The target is phosphate propanoyltransferase: MPDRALVELITQRVVNRLTTDQACSGCALRTCDAGNRACDVVAQQQQIPVGVSARHAHVTQEHLEILYGAGHQLTVYAPLYQPEAFAANETLTVVGKRMRAIEAVRILGPVRDYSQVEVAQTEAIRLGLNPPIRDSGDLVGADPITLVGPAGSIYLPEGAICATRHIHMTPGDANALGIREDELLKVHFRGERALTFENVRPKIHEDYVLQMHLDTDDANAAGLKGGEPVEIVRDAG

The starting design is an 83-residue minibinder: MDEKDRMIEELKRRLSFLPEEIKERVAKILEGNMTKEEKLTFLMTLFRVAMRLKSMGYKPDDPKFKQGMEIAMDLFLEELAKR

Predicted starting complex, target first:
Amino acid sequence: MPDRALVELITQRVVNRLTTDQACSGCALRTCDAGNRACDVVAQQQQIPVGVSARHAHVTQEHLEILYGAGHQLTVYAPLYQPEAFAANETLTVVGKRMRAIEAVRILGPVRDYSQVEVAQTEAIRLGLNPPIRDSGDLVGADPITLVGPAGSIYLPEGAICATRHIHMTPGDANALGIREDELLKVHFRGERALTFENVRPKIHEDYVLQMHLDTDDANAAGLKGGEPVEIVRDAG
Amino acid sequence: MDEKDRMIEELKRRLSFLPEEIKERVAKILEGNMTKEEKLTFLMTLFRVAMRLKSMGYKPDDPKFKQGMEIAMDLFLEELAKR
Repeated sequence: MPDRALVELITQRVVNRLTTDQACSGCALRTCDAGNRACDVVAQQQQIPVGVSARHAHVTQEHLEILYGAGHQLTVYAPLYQPEAFAANETLTVVGKRMRAIEAVRILGPVRDYSQVEVAQTEAIRLGLNPPIRDSGDLVGADPITLVGPAGSIYLPEGAICATRHIHMTPGDANALGIREDELLKVHFRGERALTFENVRPKIHEDYVLQMHLDTDDANAAGLKGGEPVEIVRDAG
Repeated sequence: MDEKDRMIEELKRRLSFLPEEIKERVAKILEGNMTKEEKLTFLMTLFRVAMRLKSMGYKPDDPKFKQGMEIAMDLFLEELAKR
């Protein structure tokens, strides 16, 4: 298993060296050798990127074989920001209650022990759905949806959700940021469509890479294209 | 192929976007005497650093991106030498 603590240590040291070399050459304070926490805090917050999650699906191996054929395995189209995840070459059509469909919905791998479609509310309306807002895998009460592949189709009576806003982080990231597992965060984005999102959930796991996740509706509201820095807003007391 | 070998190959594929000069050094380091766990730690470190550098606005051809990747490799080798 990789040494996660060493990974985090080296990553932070690289960031510190790059920001210290560049920022400190122009810094009016000239006291950064004393561990200026204001600089460290601002640099840390500016380094969390937002990722915009377009509609996508997760499938079990059993469902994949119905959709794509017996023995089929997902193939990698592109790695995702999280190191164990990938966008598959395989896609599917999703069909809502009104026989309205969205084609070429990307399957994300690896396969899971549940099948799920994640859509923004705008897409849900097109499909005639009103999915609940859920964490991935929390499908109780999810909306019905049909998955269609080249070899077959599957009806999911509880398969469609809209995702919660969340930030992936390691336990080390959470500790460095002073974030508790059960805490809801406020995140501000600057720019012409500046706004603050509330109810952003920390999702803490050793294998995560620090990144905020928003759906396309949220991203459009804030004018985000992906990669913009997250600013976690702290209450004064 | 065991699980560690699969993870190593997958991380190498995820790093294929790196500049050629960085990939050349990565390959040389991987040819050295390292356990599979050390190889996994090395490749995961490079991936985390690359993603963090992208989040800071540096594209792969930016001198700062290359500098950050070189620092990561230097620091890893320093930590490896302590063992």

Our site has two main parts. One is a helix near the target's N terminus, which presents hydrophobic Leu6, Val7, Ile10 and Val14, with Arg13 and Arg17 alongside. The other is a strand and loop running from Tyr77 to Phe86. The starting binder engages the site mainly through its third and fourth helices.

All the structures and binding outcomes we discuss are computed predictions, not measurements. Each mutant is compared with its parent, the best design up to that point, and mutations are always in the binder.

## Positions 14, 55 and 75

We begin with Arg14→Ile/Ser55→Asn/Leu75→Ile, which ranks about level with the parent. The binder shifts on the target. Ile14 settles against target Pro79, and Ile75 adds target Arg17 to its neighbours, but Asn55 gives up serine's hydrogen bond to the backbone of target Gln47. These changes may cancel out, and we keep the starting design.

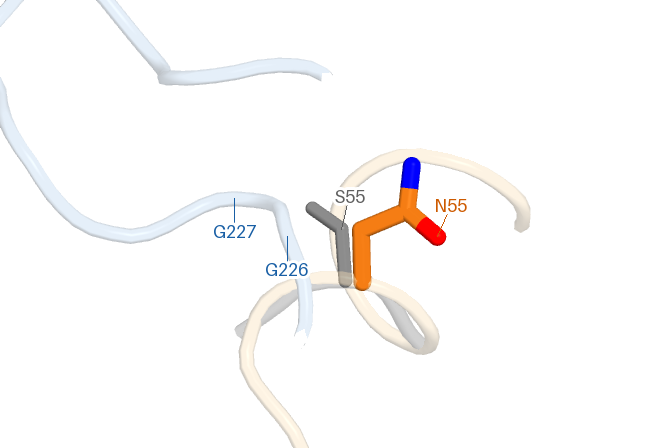
Ser55→Asn near target Gly226 and Gly227, with the old binder laid onto the new pose; close-ups show old side chains in gray, new ones in orange and target residues in blue. In every panel, a dashed line is a polar contact in that particular model; the text follows the consensus of the predictions, so the two can differ.

## Lysine at 14

Arg14→Lys alone leaves predicted binding essentially unchanged. In helix 1, the arginine only grazes target Pro79 and Leu80, and the lysine sits just as loosely by Ala78 and Pro79. Neither is really engaged, and the parent stays.

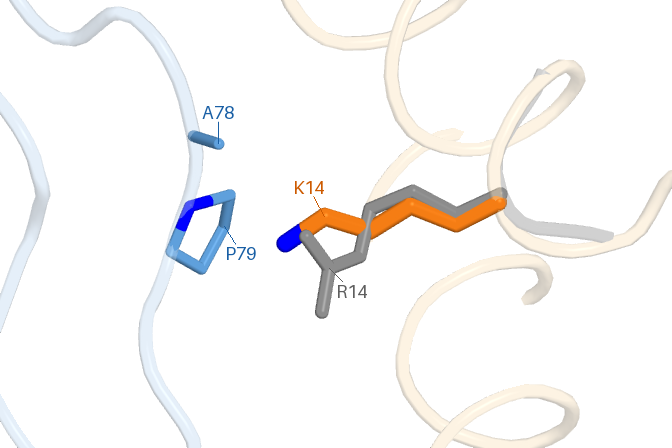
Arg14→Lys near target Ala78 and Pro79, with the old binder laid onto the new pose.

## Positions 10, 47 and 52

Glu10→Leu/Phe47→Tyr/Arg52→Lys is predicted to strengthen binding. Glu10 has no stable partner, whereas leucine nestles against target Val76, Pro79 and Phe86, a surface suited to a hydrocarbon side chain. Neighbouring helix 1 residues also join the interface.

In helix 3, where phenylalanine simply rests on target Tyr81, tyrosine hydrogen-bonds to that residue's backbone and touches Pro83 and Val209. Lys52 keeps arginine's contacts with target Thr11 and Val15 and adds a salt bridge to Asp173. We cannot divide the credit, and all three mutations go forward.

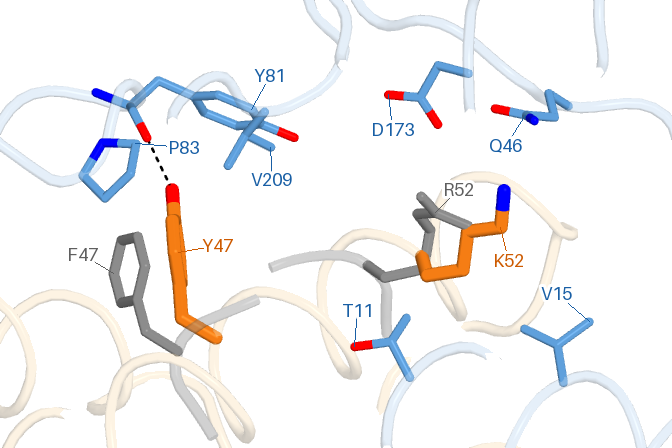
Arg52→Lys and Phe47→Tyr with target Thr11, Val15, Tyr81, Pro83, Asp173 and Val209.

## Histidine at 6

Arg6→His brings a predicted loss. The long arginine side chain in helix 1 lies against target Val76 and Phe86, which the shorter histidine hardly reaches. Reach probably matters here, and arginine stays.

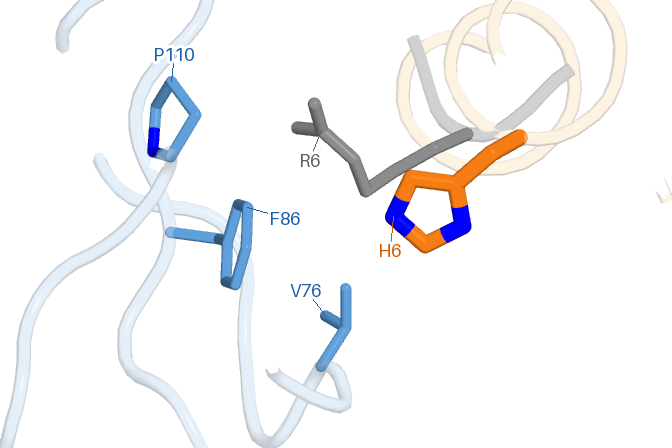
Arg6→His beside target Val76, Phe86 and Pro110.

## Arginine at 37

Glu37→Arg makes no appreciable difference to the ranking. This helix 3 position trades side-by-side contact with target Met1 for a hydrogen bond to its backbone. The chain end seems to accept either charge, and we retain glutamate.

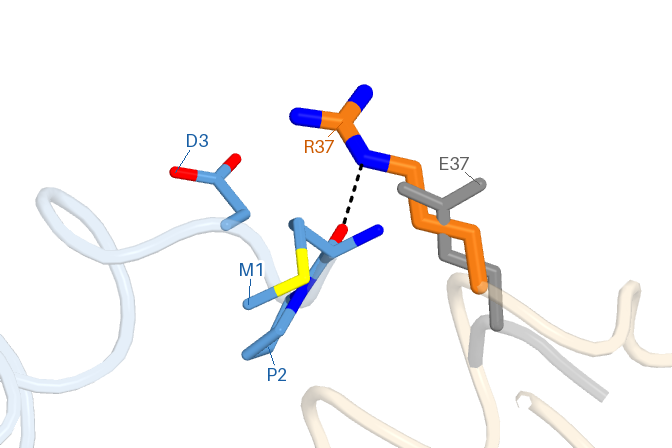
Glu37→Arg beside target Met1, Pro2 and Asp3.

## Isoleucine at 14

Arg14→Ile, now on its own, ranks lower. In the current parent, Arg14 hydrogen-bonds to the backbone of target Leu80, Gln82, Pro83 and Ala85. Isoleucine keeps contact with Pro79, but its side chain cannot donate hydrogen bonds, and binder Arg6 and Leu10 lose contacts too. With helix 1 engaged, the position appears to need a donor, so the mutation is dropped.

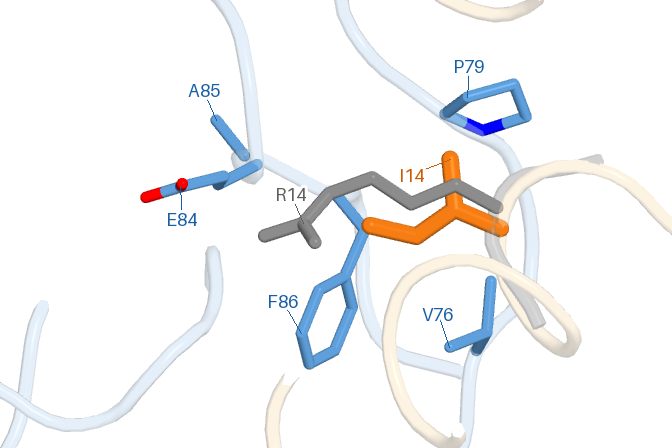
Arg14→Ile with target Val76, Pro79, Glu84, Ala85 and Phe86, the old binder laid onto the new pose.

## Isoleucine at 49

With Val49→Ile we get a predicted gain. Valine in helix 3 meets target Thr11 and Val14, and the extra carbon extends that contact to Ile10. Fuller coverage of the hydrophobic helix face plausibly outweighs a few contacts lost elsewhere. This mutant becomes the parent.

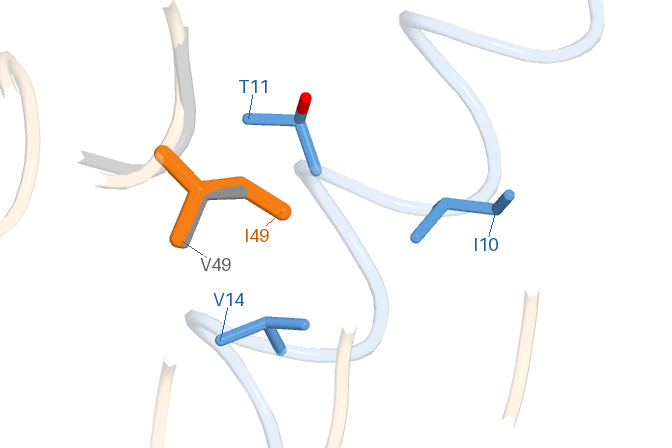
Val49→Ile against target Ile10, Thr11 and Val14.

## Lysine at 14, in a different parent

This time Arg14→Lys ranks higher. Lysine still lies against target Pro79 and Pro83 and hydrogen-bonds to the backbone of Leu80, Gln82 and Ala85, though no longer to Pro83. Binder Met7 and Leu10 pick up target Glu84, and binder Arg83 pairs with target Asp3, while other contacts lapse.

The contacts do not clearly explain the gain, but notice that a previously neutral mutation can matter once its surroundings change. We carry Lys14 forward.

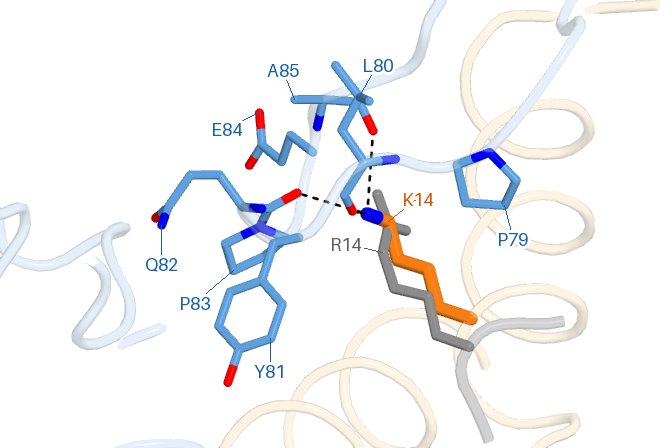
Arg14→Lys beside the target segment from Pro79 to Ala85.

## Lysine at 47

Tyr47→Lys is predicted to weaken binding sharply. The parent's tyrosine hydrogen-bonds to the backbone of target Tyr81 and leans on Pro83. The mutant cannot be placed reliably, so we have no new contacts to read. A flexible, charged chain is presumably a poor substitute for the ring, and tyrosine stays.

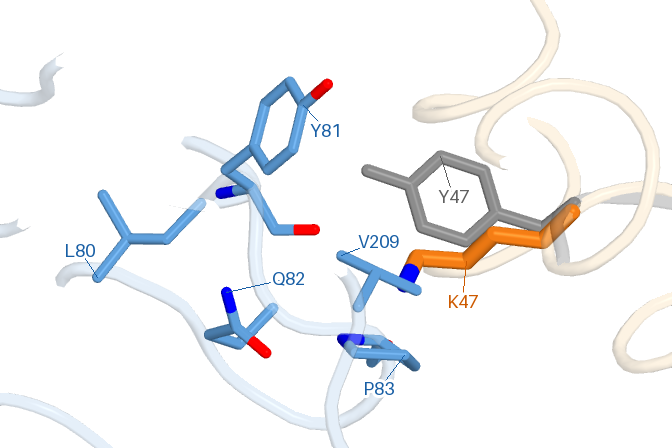
Tyr47→Lys near target Leu80 to Pro83 and Val209, with the mutant laid onto the parent's pose.

## Isoleucine at 75

For Leu75→Ile, the prediction is a tie. Both isomers in helix 4 touch target Ile10 and Arg13, suggesting that the branching matters little. We keep leucine.

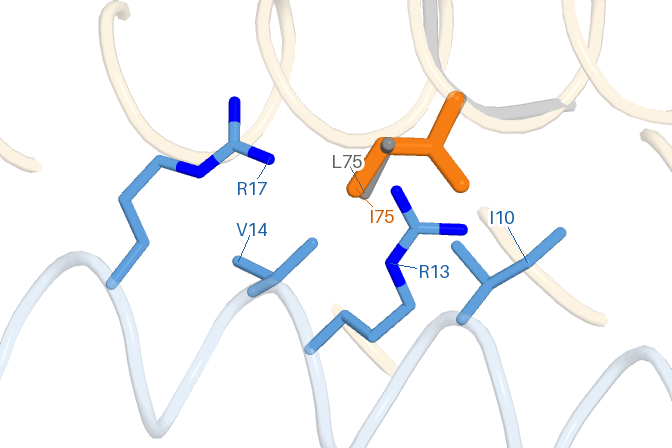
Leu75→Ile near target Ile10, Arg13, Val14 and Arg17.

## Positions 14, 57 and 75

The combination Lys14→Arg/Gly57→Ala/Leu75→Ile ranks below the parent. All three positions keep their partners, with loop residue 57 still only brushing target Gln47, while binder Leu10 exchanges target Glu84 for Val76. The earlier single mutants make the return to arginine a reasonable suspect, but Ala57 is untested alone. None of these mutations is kept.

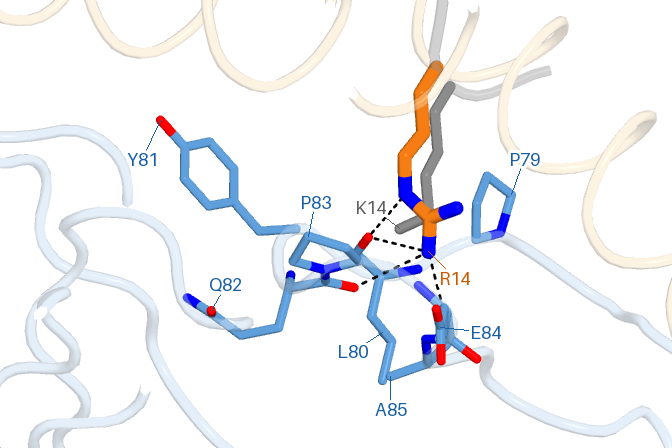
Lys14→Arg beside the target segment from Pro79 to Ala85.

## Lysine at 79

Glu79→Lys has little effect on predicted binding. In helix 4, a salt bridge to target Arg13 gives way to neighbouring like charges, and binder Arg83 loses its bridge to target Asp3. Contact with target Leu6 survives. These ion pairs may contribute little, although the contacts alone would suggest a loss. The parent stands.

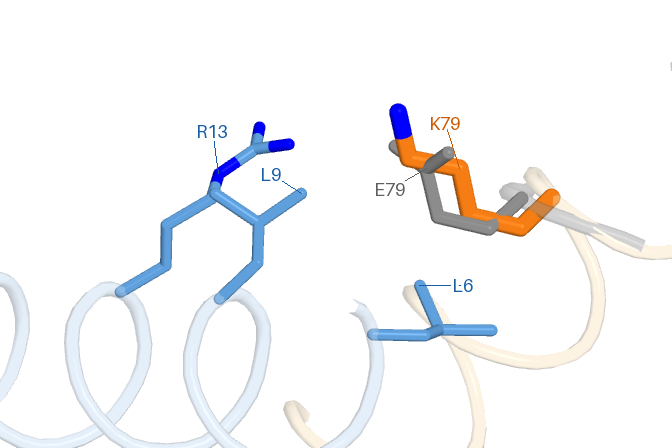
Glu79→Lys near target Leu6, Leu9 and Arg13.

## Leucine at 45

Thr45→Leu is predicted to bind more strongly. The small, polar threonine in helix 3 touches target Ile10, while leucine spans both Val7 and Ile10. Binder Ile49 lets go of target Ile10, and binder Thr41 of target Leu6. A larger nonpolar side chain likely matches this patch better, and we adopt it.

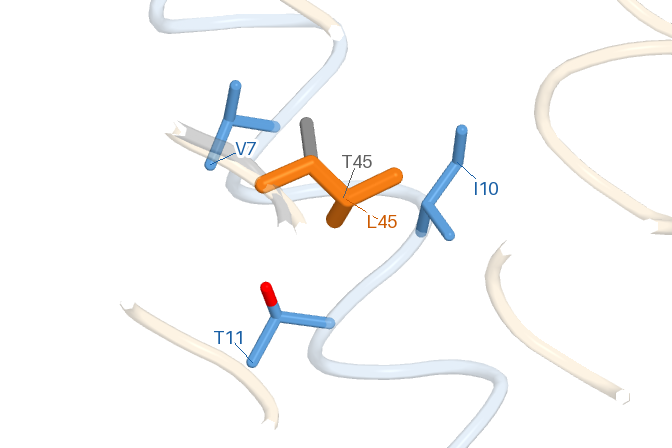
Thr45→Leu near target Val7, Ile10 and Thr11.

## Leucine at 58

Tyr58→Leu ranks roughly alongside the parent. The loop tyrosine hydrogen-bonds to target Gln22, whereas leucine finds no lasting partner. That bond looks dispensable, but with no predicted gain, tyrosine remains.

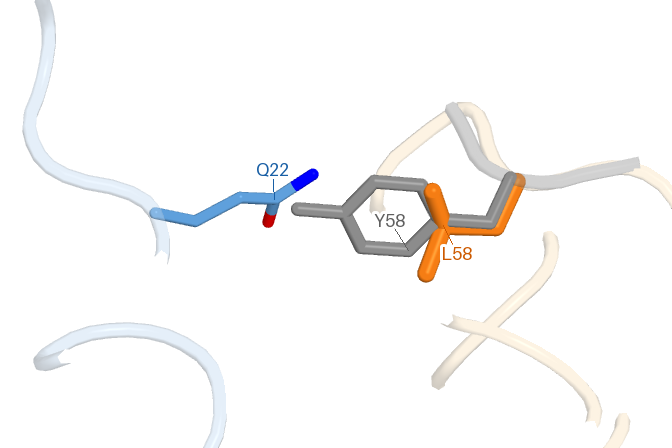
Tyr58→Leu near target Gln22.

## Positions 56, 76 and 83

Met56→Glu/Phe76→Lys/Arg83→His produces a large predicted loss. In the parent, Met56 touches target Gln44, Phe76 covers target Leu6, and Arg83 pairs with target Asp3. The mutant has no dependable modelled arrangement. Putting charges at two hydrophobic positions could disrupt the interface or the binder's fold, but we cannot single out a cause. All three mutations are discarded.

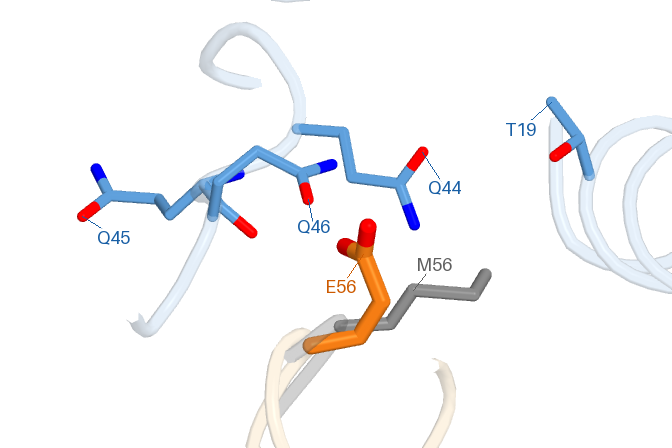
Met56→Glu near target Thr19 and Gln44 to Gln46, with the mutant laid onto the parent's pose.

## Valine at 72

Ala72→Val ranks far lower. Alanine in helix 4 just skims target Ile10 and Val14, and valine makes firmer contact with Val14, so the contacts do not account for the drop. Perhaps a branched side chain crowds this spot or suits the helix less well. We keep alanine.

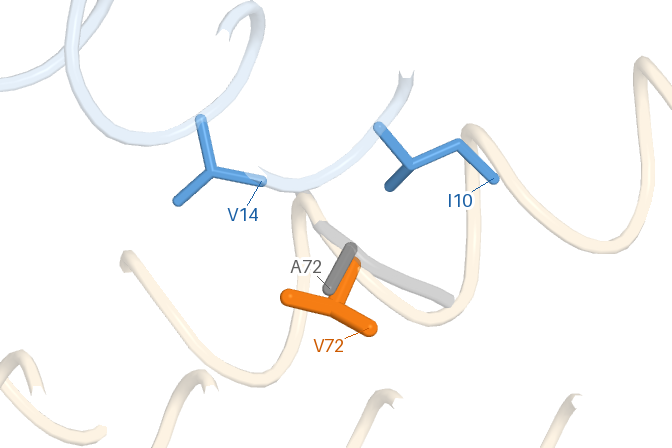
Ala72→Val facing target Ile10 and Val14.

## Serine at 71

Ile71→Ser comes out about even in predicted binding. Isoleucine in helix 4 rests against target Val14 and Arg17, while serine hydrogen-bonds to Arg17 instead. The polar contact may compensate for the lost packing, and the parent is retained.

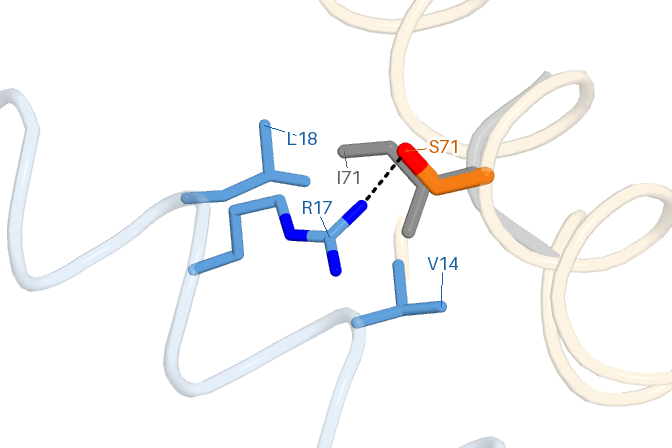
Ile71→Ser near target Val14, Arg17 and Leu18.

## What the target asks of a binder

The best design overall is the Thr45→Leu mutant, which ranks far above the start and has a confidently predicted interface. It carries Glu10→Leu/Arg14→Lys/Thr45→Leu/Phe47→Tyr/Val49→Ile/Arg52→Lys.

Its sequence is: MDEKDRMIELLKRKLSFLPEEIKERVAKILEGNMTKEEKLTFLMLLYRIAMKLKSMGYKPDDPKFKQGMEIAMDLFLEELAKR

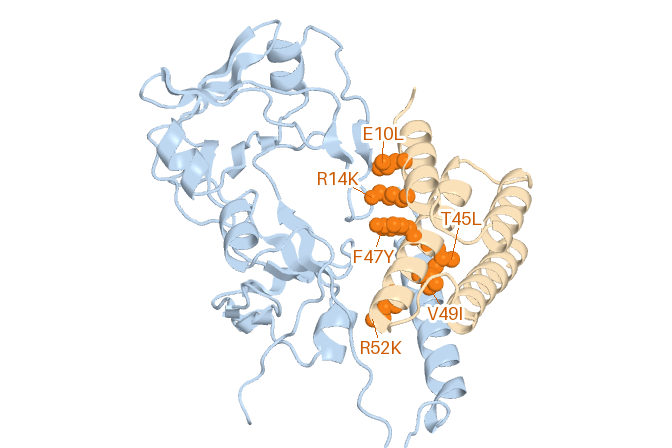
The final complex, with the target in pale blue, the binder in pale orange and side chains that differ from the start as orange spheres.

Against the target's N-terminal helix, the predictions favor substantial aliphatic side chains, leucine at binder position 45 and isoleucine at 49, together with a small alanine at 72. Along the target's strand and loop, they favor a long side chain at binder position 6, tyrosine at 47, and a backbone-binding donor at 14, preferably lysine once helix 1 is engaged. Binder Leu10 on its hydrophobic patch and Lys52 opposite target Asp173 also fit, though their support comes only from a combined mutant.

Binder positions 37, 58, 71, 75 and 79 tolerate the substitutions tried. The predictions argue against shortening Arg6, removing the donor at 14, putting lysine at 47 or enlarging Ala72 to valine. Less specifically, they warn against adding charges at 56 and 76 while replacing Arg83.